Antibody Fv variants against acyl carrier protein

The target is acyl carrier protein from Bacillota: MTEEVILEKIIALIKKQRSRIDFDITEKTALKDDLGVDSIELVEFVINIEDEFGIDIPDEDVDGMVSMGDMLNYLVKRLNQS

The starting Fv, with VH and VL each numbered sequentially, is: VH: QVQLQESGPGLVKPSETLSLTCTVSGFSITLHNGHWVRQAPGKGLEWLGVISTNGRTSYNTPFTSRLTISVDTSKNQFSLKLSSVTAADTAVYYCARNHARALDHWGQGTLVTVSS VL: EIVLTQSPDFQSVTPKEKVTITCRASQSVGKLLHWYQQKPDQSPKLLIKHASTLESGIPSRFSGSGSGTDFTLTINSLEAEDAATYYCQQYYGYSVTFGQGTKLEIK

A model of the two together, with the target as the first chain:
């Protein structure tokens, strides 16, 4: 699965979870400051990612991510390690 | 299809170590966290712990001093060791697959009896 | 520790009736509450994940609702095969807990 397809799926999940986004979602978008308004919302976002891509993301791995680009790179790596 | 199967001795002597292995098929243990859950005869479900895809573990508080969960990725297995067992540890032991924080597939369970 | 309290502990029910089981958490778990069915001598089976999402292959007569601390499992038209013990389970933080269980029997 390519980075472009992964990004498209993530953007769709964010739009489904939030009724309105007033900024462009890019690789530089901050996972916590831009997307995760509170801790529950961030956890639910990560769970939606896990549900979509069929993998479990340990909490420690999420803690090391800052941007959407970090999540994208992580998913590319995890999904291609079969 | 996704399958999990517990294996190990069904009888363990008091004070010894209970050791079980969960063999999985239809998925890789590098993609899904693995859980151990037990159920004493006639009782409810009791969570023991989880091993994450990065090798980190989290244990239910009463078991932190006695429980070890480990993984062998080359065999697609994860395992449980519970030390210093007593009759109170007699239970059916289940392994289960994690998916998005739900336990979506379970093994059939194996009864472990702690008795002299 | 997050304690889950189910109600009722036991219920004897008539086929085709609506059954409601509740689960109350001692603190908020968001939507991270799941429901399992366990028939005698069988492994638990996931019915509902994330409070309200029906698992694949589960009949649509099962539904879940709630968030935060109060959750409900509903069986809209009970069938004889639904006689079982039902557990709620949370996984908000680093630990998992189960409710004490609700046993349903057929009248």
């Amino acid at each position: 699965m390519t980075e472009e397809v992964i990004l498209e799926k993530i953007i769709a999940l964010i739009k489904k979870q939030r009724s309105r986004i007033d900024f462009d979602i890019t690789e530089k978008t901050a996972l916590k400051d831009d997307l995760g308004v509170d801790s529950i919302e961030l956890v639910e976002f990560v769970i939606n990612i896990e549900d979509e891509f069929g993998i479990d993301i340990p909490d420690e791995d999420v803690d090391g991510m800052v941007s959407m680009g970090d999540m994208l790179n992580y998913l590319v790596k995890r999904l291609n390690q079969s | 299809q996704v399958q999990l199967q517990e294996s190990g001795p069904g009888l363990v002597k008091p004070s010894e170590t209970l050791s079980l292995t969960c063999t999985v098929s239809g998925f890789s243990i590098t993609l899904h966290n693995g859980h151990w859950v037990r159920q004493a005869p006639g009782k409810g479900l009791e969570w023991l712990g989880v091993i994450s895809t990065n090798g980190r573990t989290s244990y239910n508080t009463p078991f932190t001093s006695r429980l070890t969960i480990s993984v062998d990725t080359s065999k697609n297995q994860f395992s449980l060791k519970l030390s210093s067992v007593t009759a109170a540890d007699t239970a059916v032991y289940y392994c289960a697959r994690n998916h998005a924080r739900a336990l979506d597939h379970w093994g059939q369970g194996t009864l472990v009896t702690v008795s002299s | 520790e997050i304690v889950l309290t189910q109600s009722p502990d036991f219920q004897s029910v008539t086929p085709k009736e609506k059954v409601t089981i509740t689960c109350r958490a001692s603190q908020s778990v968001g939507k991270l509450l799941h429901w399992y069915q366990q028939k005698p001598d069988q492994s638990p089976k996931l019915l509902i994940k994330h409070a309200s999402t029906l698992e694949s292959g589960i009949p649509s007569r099962f539904s879940g609702s709630g968030s935060g601390t109060d959750f409900t499992l509903t069986i809209n038209s009970l069938e004889a095969e639904d006689a079982a013990t039902y557990y709620c389970q949370q996984y908000y933080g680093y630990s998992v807990t189960f409710g004490q269980g609700t046993k349903l029997e057929i009248k």

All structures and binding effects described here are computed rather than measured, and they may be mistaken.

1. The starting design serves as the first template, the best design so far, on which an edit is made and against which it is judged. The edit VL K31R replaces a CDR-L1 lysine that rests against target Glu44. It is predicted to be neutral for binding. Arginine keeps that contact, adds a backbone hydrogen bond to Glu44 and also bonds to target Asn48. These polar contacts may do little more than replace bonds to water, and the edit is not kept.

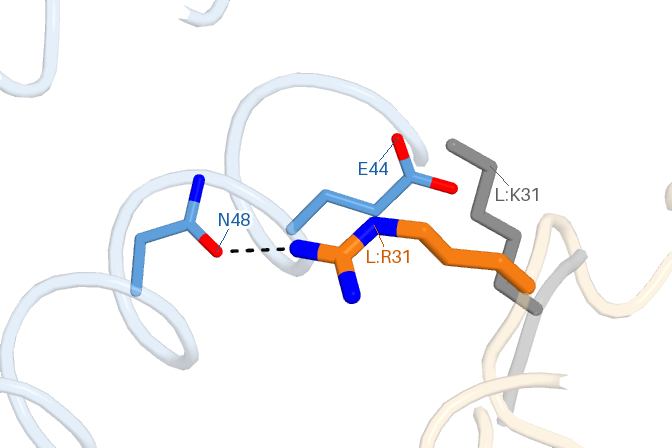
VL K31R is shown with target Glu44 and Asn48, with the old side chain in gray, the new one in orange and target residues in blue. Throughout, dashed lines are the polar contacts of just the one model drawn; some don't hold up in repeat predictions, and the text doesn't count them.

2. The neighboring VL Leu32 lies against target Ile47, and L32F makes it aromatic. The variant is predicted to bind more loosely than the template. Phenylalanine reaches target Val43 as well as Ile47, and VH Thr53 gains a hydrogen bond to the target backbone. However, target Asp51 loses its salt bridge with VL Lys49 and its packing with VH His99 and Ala100, which probably outweighs the gains. Leucine stays.

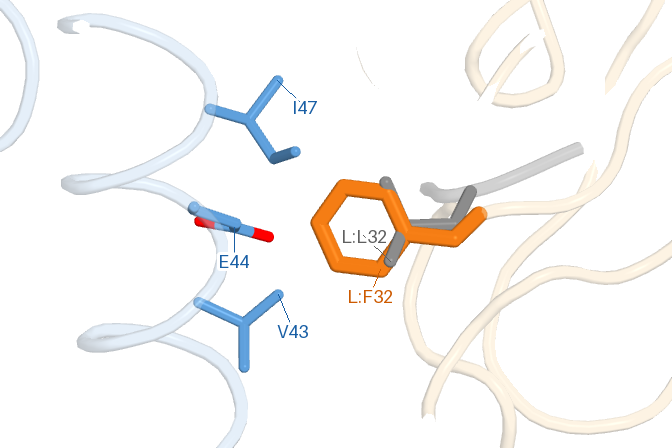
VL L32F is shown with target Val43, Glu44 and Ile47.

3. VL Gly30, also in CDR-L1, only grazes target Ile40 and Glu44. For the G30R variant, the predicted strength of binding shrinks. Arginine settles against Ile40, but VL Tyr92 loses its contact with that residue, and VL His50 parts from target Ile47. The long side chain seems to gain its place at the expense of existing packing, and the template keeps glycine.

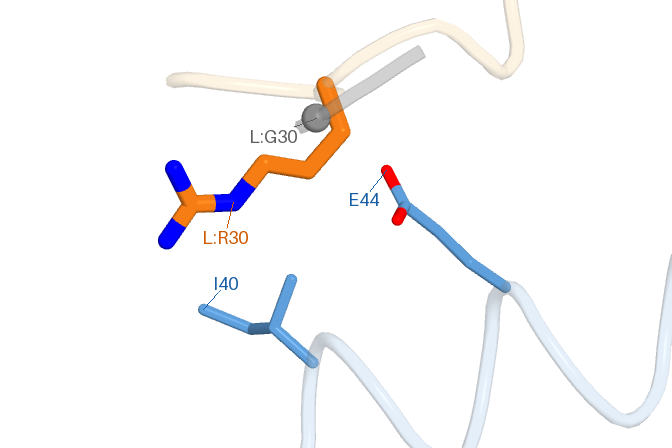
VL G30R is shown with target Ile40 and Glu44.

4. In CDR-H1, VH Leu31 contacts target Ile55 and forms a backbone-to-backbone hydrogen bond with target Asp56. The edit L31Y is computed to be neutral for binding. Tyrosine preserves both interactions and extends to the target's C-terminus, touching Ser82 and bonding to the backbones of Gln81 and Ser82. Chain ends are often mobile, so these additions may be worth little. The template is unchanged.

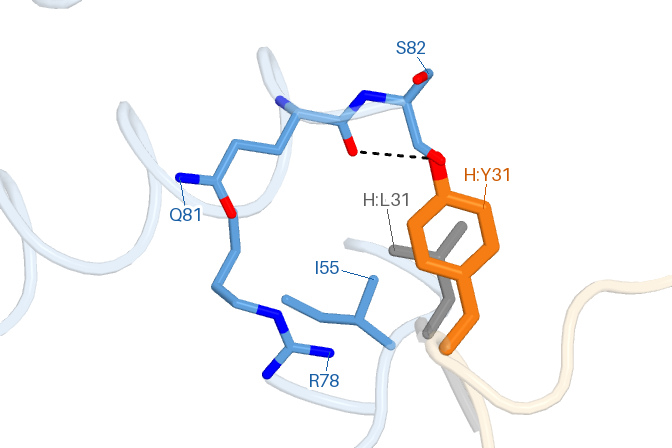
VH L31Y is shown with target Ile55, Arg78, Gln81 and Ser82.

5. VH Asn54 of CDR-H2 sits against target Pro58, and N54I exchanges its polar amide for a branched hydrocarbon. Modelled binding is looser than the template's. Isoleucine still lies against Pro58, so the contacts do not explain the decline. One possibility is that a β-branched residue fits this loop poorly. The edit is dropped.

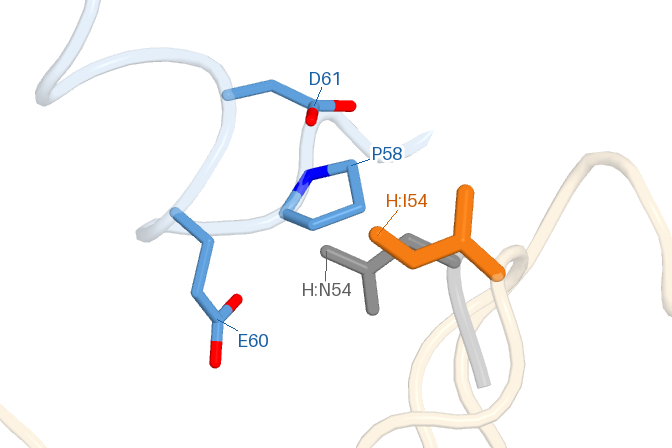
VH N54I is shown with target Pro58, Glu60 and Asp61.

6. In CDR-H3, VH Asn98 fits against target Asp56 and forms a hydrogen bond with it. The edit N98Y is predicted to be strongly unfavorable for binding. The variant cannot be placed reliably on the target, so no new contacts can be described. A large ring probably cannot be housed where the compact amide meets the aspartate. Asparagine is retained.

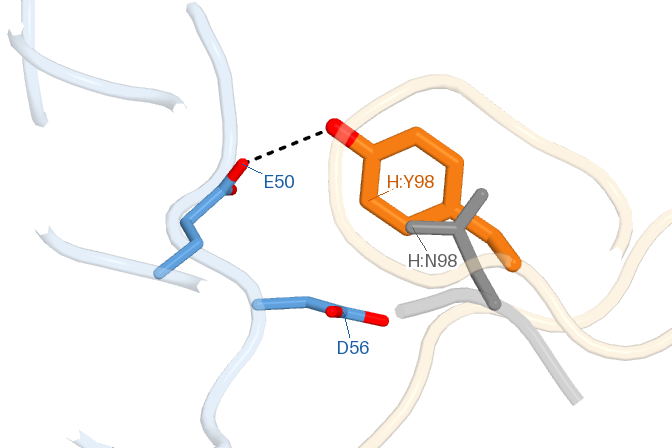
VH N98Y is shown with target Glu50 and Asp56.

7. The next CDR-H3 residue, VH His99, hydrogen-bonds to target Asp51 and lies against both Asp51 and Gly54. The edit H99L is predicted to be favorable for binding. Leucine gives up the Asp51 contacts and rests on target Gly54 and Ile55, while VH Ser52 loses its contact with target Pro58. A nonpolar side chain appears to suit the Gly54–Ile55 surface well enough to repay the lost hydrogen bond. This variant becomes the template.

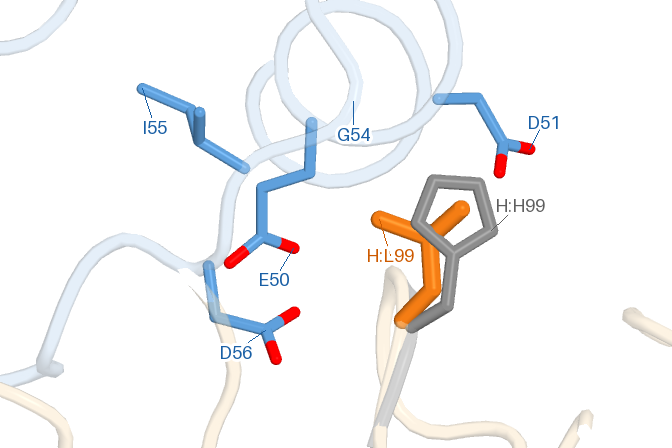
VH H99L is shown with target Glu50, Asp51, Gly54, Ile55 and Asp56.

8. The edit VL L32Y puts a phenol ring in place of the leucine that contacts target Ile47. The variant is expected to bind on par with the template. Tyrosine holds Ile47 and also meets target Glu44, without the losses around Asp51 seen with phenylalanine. An aromatic ring thus seems tolerable here but not helpful. The two trials use different templates, so the hydroxyl alone cannot be credited with the difference. Leucine remains.

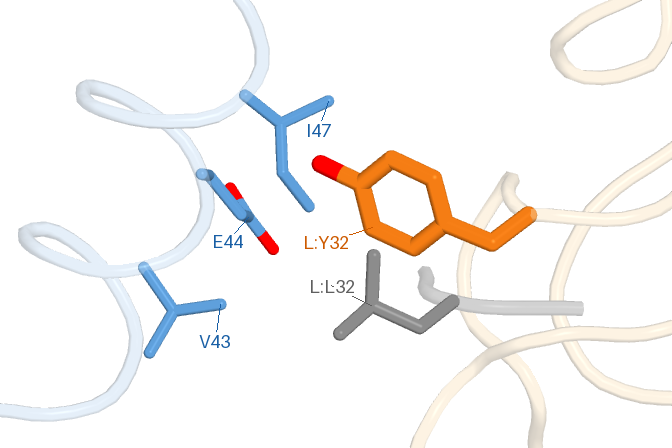
VL L32Y is shown with target Val43, Glu44 and Ile47.

9. VH Leu99 now covers target Gly54 and Ile55, and L99I replaces it with its isomer. The computed strength of binding falls sharply. Isoleucine loses Ile55 and only brushes target Gly54 and Asp56, although VH Thr53 gains a hydrogen bond to the Asp56 backbone. Branching next to the main chain probably keeps the side chain from lying on this surface, which suggests that hydrophobicity is not enough without the matching shape. Leu99 is kept.

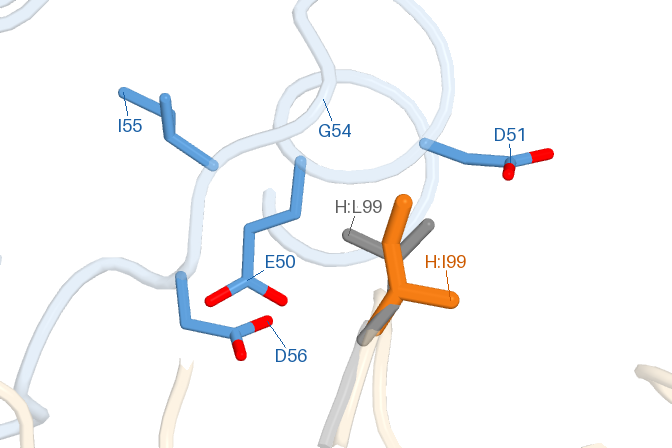
VH L99I is shown with target Glu50, Asp51, Gly54, Ile55 and Asp56.

10. VL Lys49 is a framework residue that forms a salt bridge with target Asp51. The edit K49N is predicted to be unfavorable for binding. Asparagine, shorter and uncharged, makes no lasting contact with the target. The lost charge pair is the likely cause, a reminder that residues outside the CDRs can take part in an interface. The lysine stays.

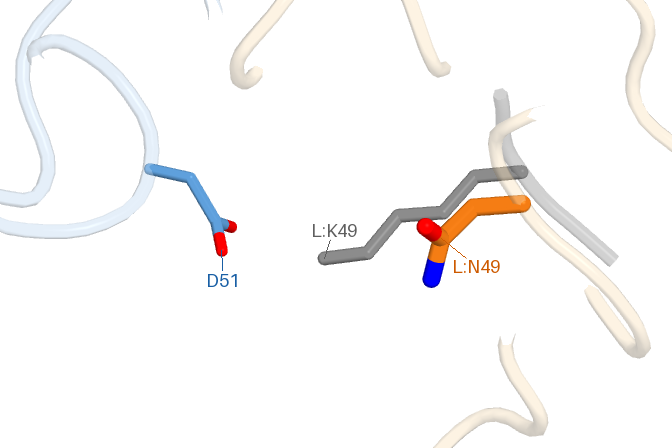
VL K49N is shown with target Asp51.

11. VH Ala100 of CDR-H3 nestles among target Ile47, Glu50 and Asp51, while its backbone hydrogen-bonds to target Asp56. The A100G variant is predicted to bind more loosely than the template. Glycine preserves the backbone bond but loses the packing. The methyl group probably fills a small space against the target helix, and its removal may also make the loop more flexible. The edit is not adopted.

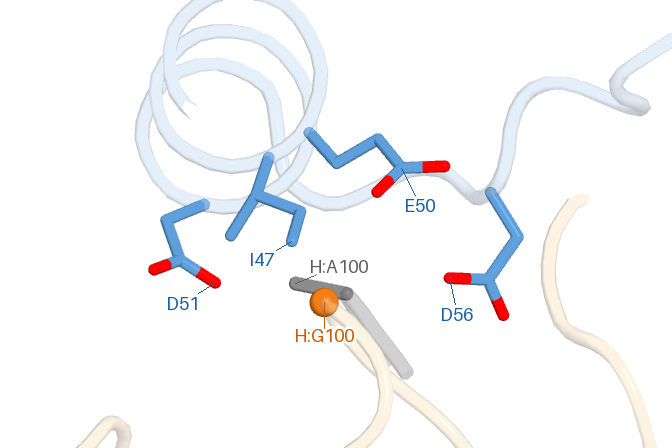
VH A100G is shown with target Ile47, Glu50, Asp51 and Asp56.

12. The edit VH A100K puts a long, positive side chain at the same site, where alanine touches target Ile47, Glu50 and Asp51. The predicted strength of binding shrinks greatly. Lysine contacts Ile47 and forms a salt bridge with Asp51, and VH His32, Ser52 and Thr53 gain contacts. Yet position 100 loses its backbone bond to target Asp56, VH Leu31 leaves target Ile55, and VH His32 and Leu99 lose their hold on target Gly54. The charge is complementary, but the bulk apparently dislodges the surrounding loops. Alanine is retained.

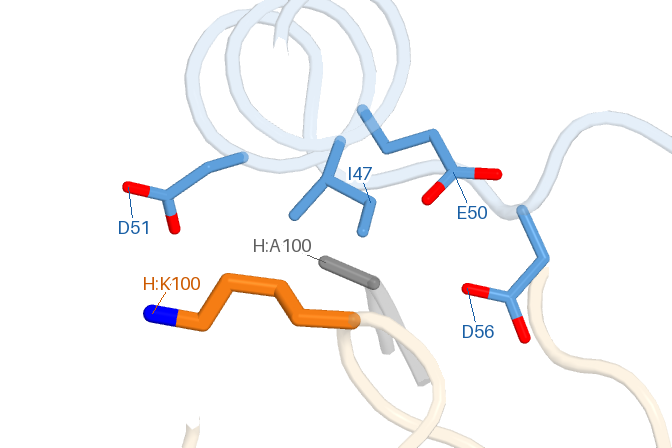
VH A100K is shown with target Ile47, Glu50, Asp51 and Asp56.

13. In the present template, VL Lys31 makes only glancing contact with target Glu44. The edit K31Y is modelled as neutral for binding. Tyrosine touches Glu44 just as lightly. Since neither arginine nor tyrosine shifts the outcome, this position probably lies at a tolerant edge of the interface. The template stands.

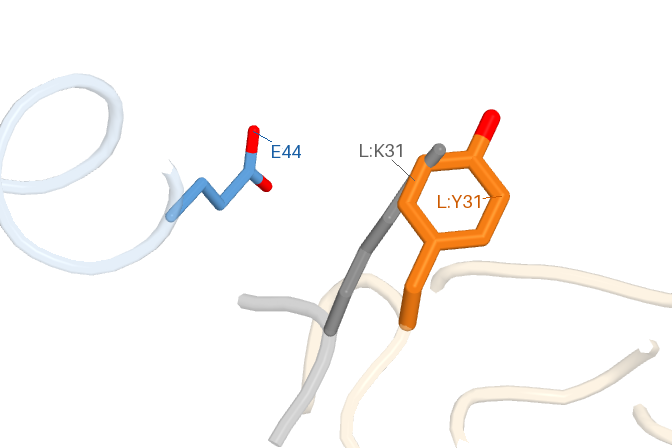
VL K31Y is shown with target Glu44.

14. VH Asn33 of CDR-H1 lies against target Asp56 and hydrogen-bonds to it through the main chain. The N33Y variant is predicted to bind more tightly than the template. Tyrosine keeps both interactions, packs against target Pro58 and adds a hydrogen bond to the backbone of target Ile57. Aromatic rings pair well with proline, and the gain likely comes from extending the interface without sacrificing existing contacts. N33Y joins H99L in the template.

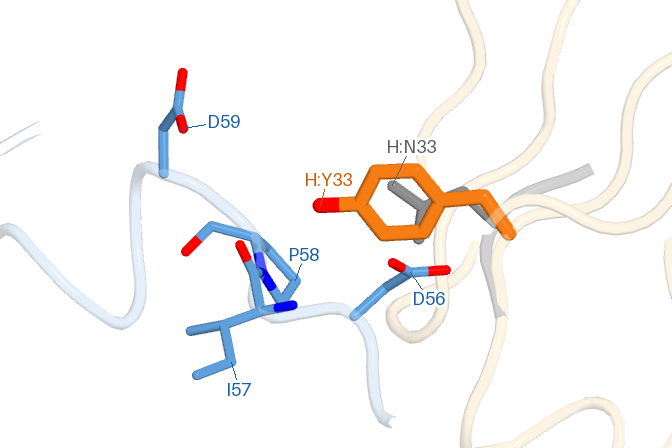
VH N33Y is shown with target Asp56, Ile57, Pro58 and Asp59.

15. VH Ile29 belongs to CDR-H1 but has no consistent contact with the target. For the I29L variant, the computed strength of binding persists. Leucine likewise stays out of the interface. The exchange of isomers presumably matters less here than at VH position 99 because neither has to fit the target surface. The edit is not carried forward.

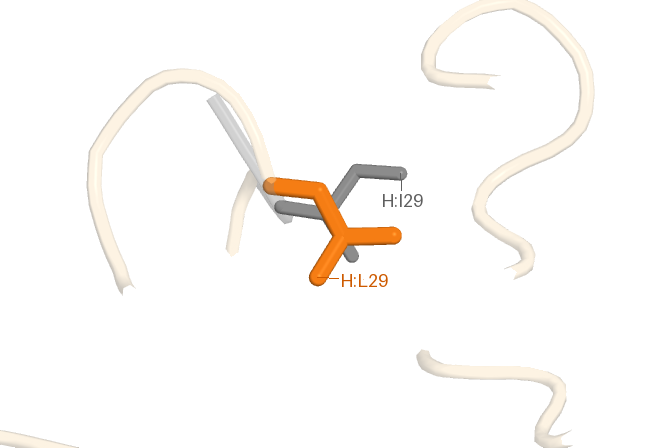
VH I29L is shown, with no target residue near enough to be drawn.

16. The edit VH N98F replaces the CDR-H3 asparagine that contacts and hydrogen-bonds to target Asp56. It is predicted to be highly unfavorable for binding. The phenyl ring cannot form that bond and scarcely reaches Asp56, and VL His50 loses target Ile47. New contacts from VH Thr53 to the Asp56 backbone and from VL Tyr94 to target Asp59 do not compensate. Together with N98Y, this suggests that the site needs a small polar side chain, and Asn98 stays.

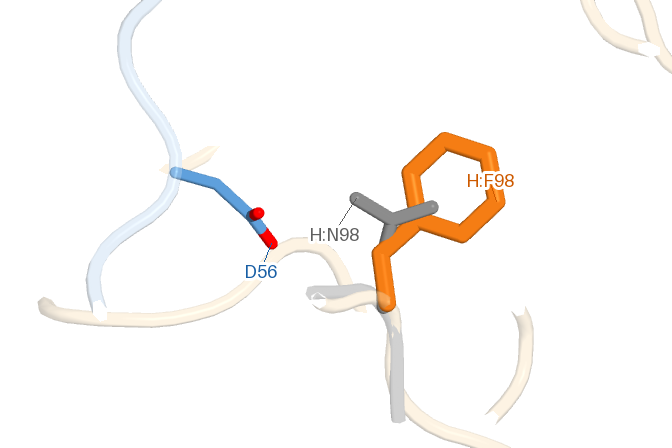
VH N98F is shown with target Asp56.

17. VH Asn54 still rests on target Pro58 and, in this template, also hydrogen-bonds to target Glu60. The N54A variant is expected to bind about as well as the template. Alanine keeps only a faint contact with Glu60, while VL His50 gains one with target Asp51. The asparagine's contacts therefore appear dispensable, and the earlier N54I penalty more likely reflects a poor fit of isoleucine. The template is left as it is.

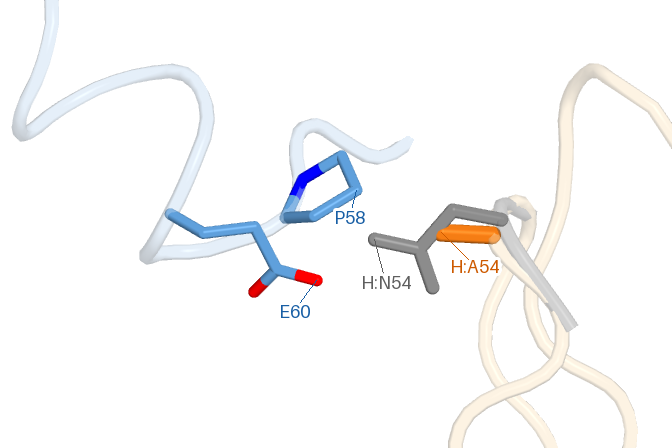
VH N54A is shown with target Pro58 and Glu60.

The best design overall carries VH H99L and VH N33Y. It is predicted to bind far better than the starting design, and its interface is modelled with confidence. Its sequence is: VH: QVQLQESGPGLVKPSETLSLTCTVSGFSITLHYGHWVRQAPGKGLEWLGVISTNGRTSYNTPFTSRLTISVDTSKNQFSLKLSSVTAADTAVYYCARNLARALDHWGQGTLVTVSS VL: EIVLTQSPDFQSVTPKEKVTITCRASQSVGKLLHWYQQKPDQSPKLLIKHASTLESGIPSRFSGSGSGTDFTLTINSLEAEDAATYYCQQYYGYSVTFGQGTKLEIK

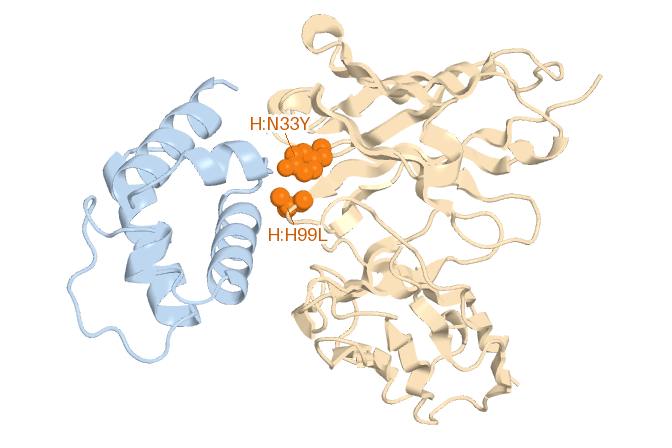
The whole final complex is shown with the target in pale blue, the binder in pale orange and the side chains that differ from the start as orange spheres.

The predictions favor a binder that fits closely along the target segment from Gly54 to Pro58, centered on Asp56. That aspartate is held by the backbones of VH residues 31, 33 and 100 and by the compact amide of VH Asn98. Beside it, leucine is preferred at VH 99, to cover target Gly54 and Ile55, and tyrosine at VH 33, to meet target Pro58 and the Ile57 backbone. At VH 100, alanine supplies packing without bulk.

Around this core, the favored design meets acidic residues with positive charges. VL Lys49 pairs with target Asp51, while VH Arg56 and Arg101, neither of them tested by an edit, pair with target Glu60 and Asp59, respectively. Leucine suffices at VL 32, opposite target Ile47. VL 31, VH 29 and VH 31 tolerate the substitutions tried but gain nothing from them.

The predictions argue against aromatic rings at VH 98, isoleucine at VH 99 or 54, glycine or lysine at VH 100, arginine at VL 30, phenylalanine at VL 32 and loss of the charge at VL 49. An added contact, even a salt bridge, is unlikely to help if it disturbs the fit around target Asp51 and Asp56.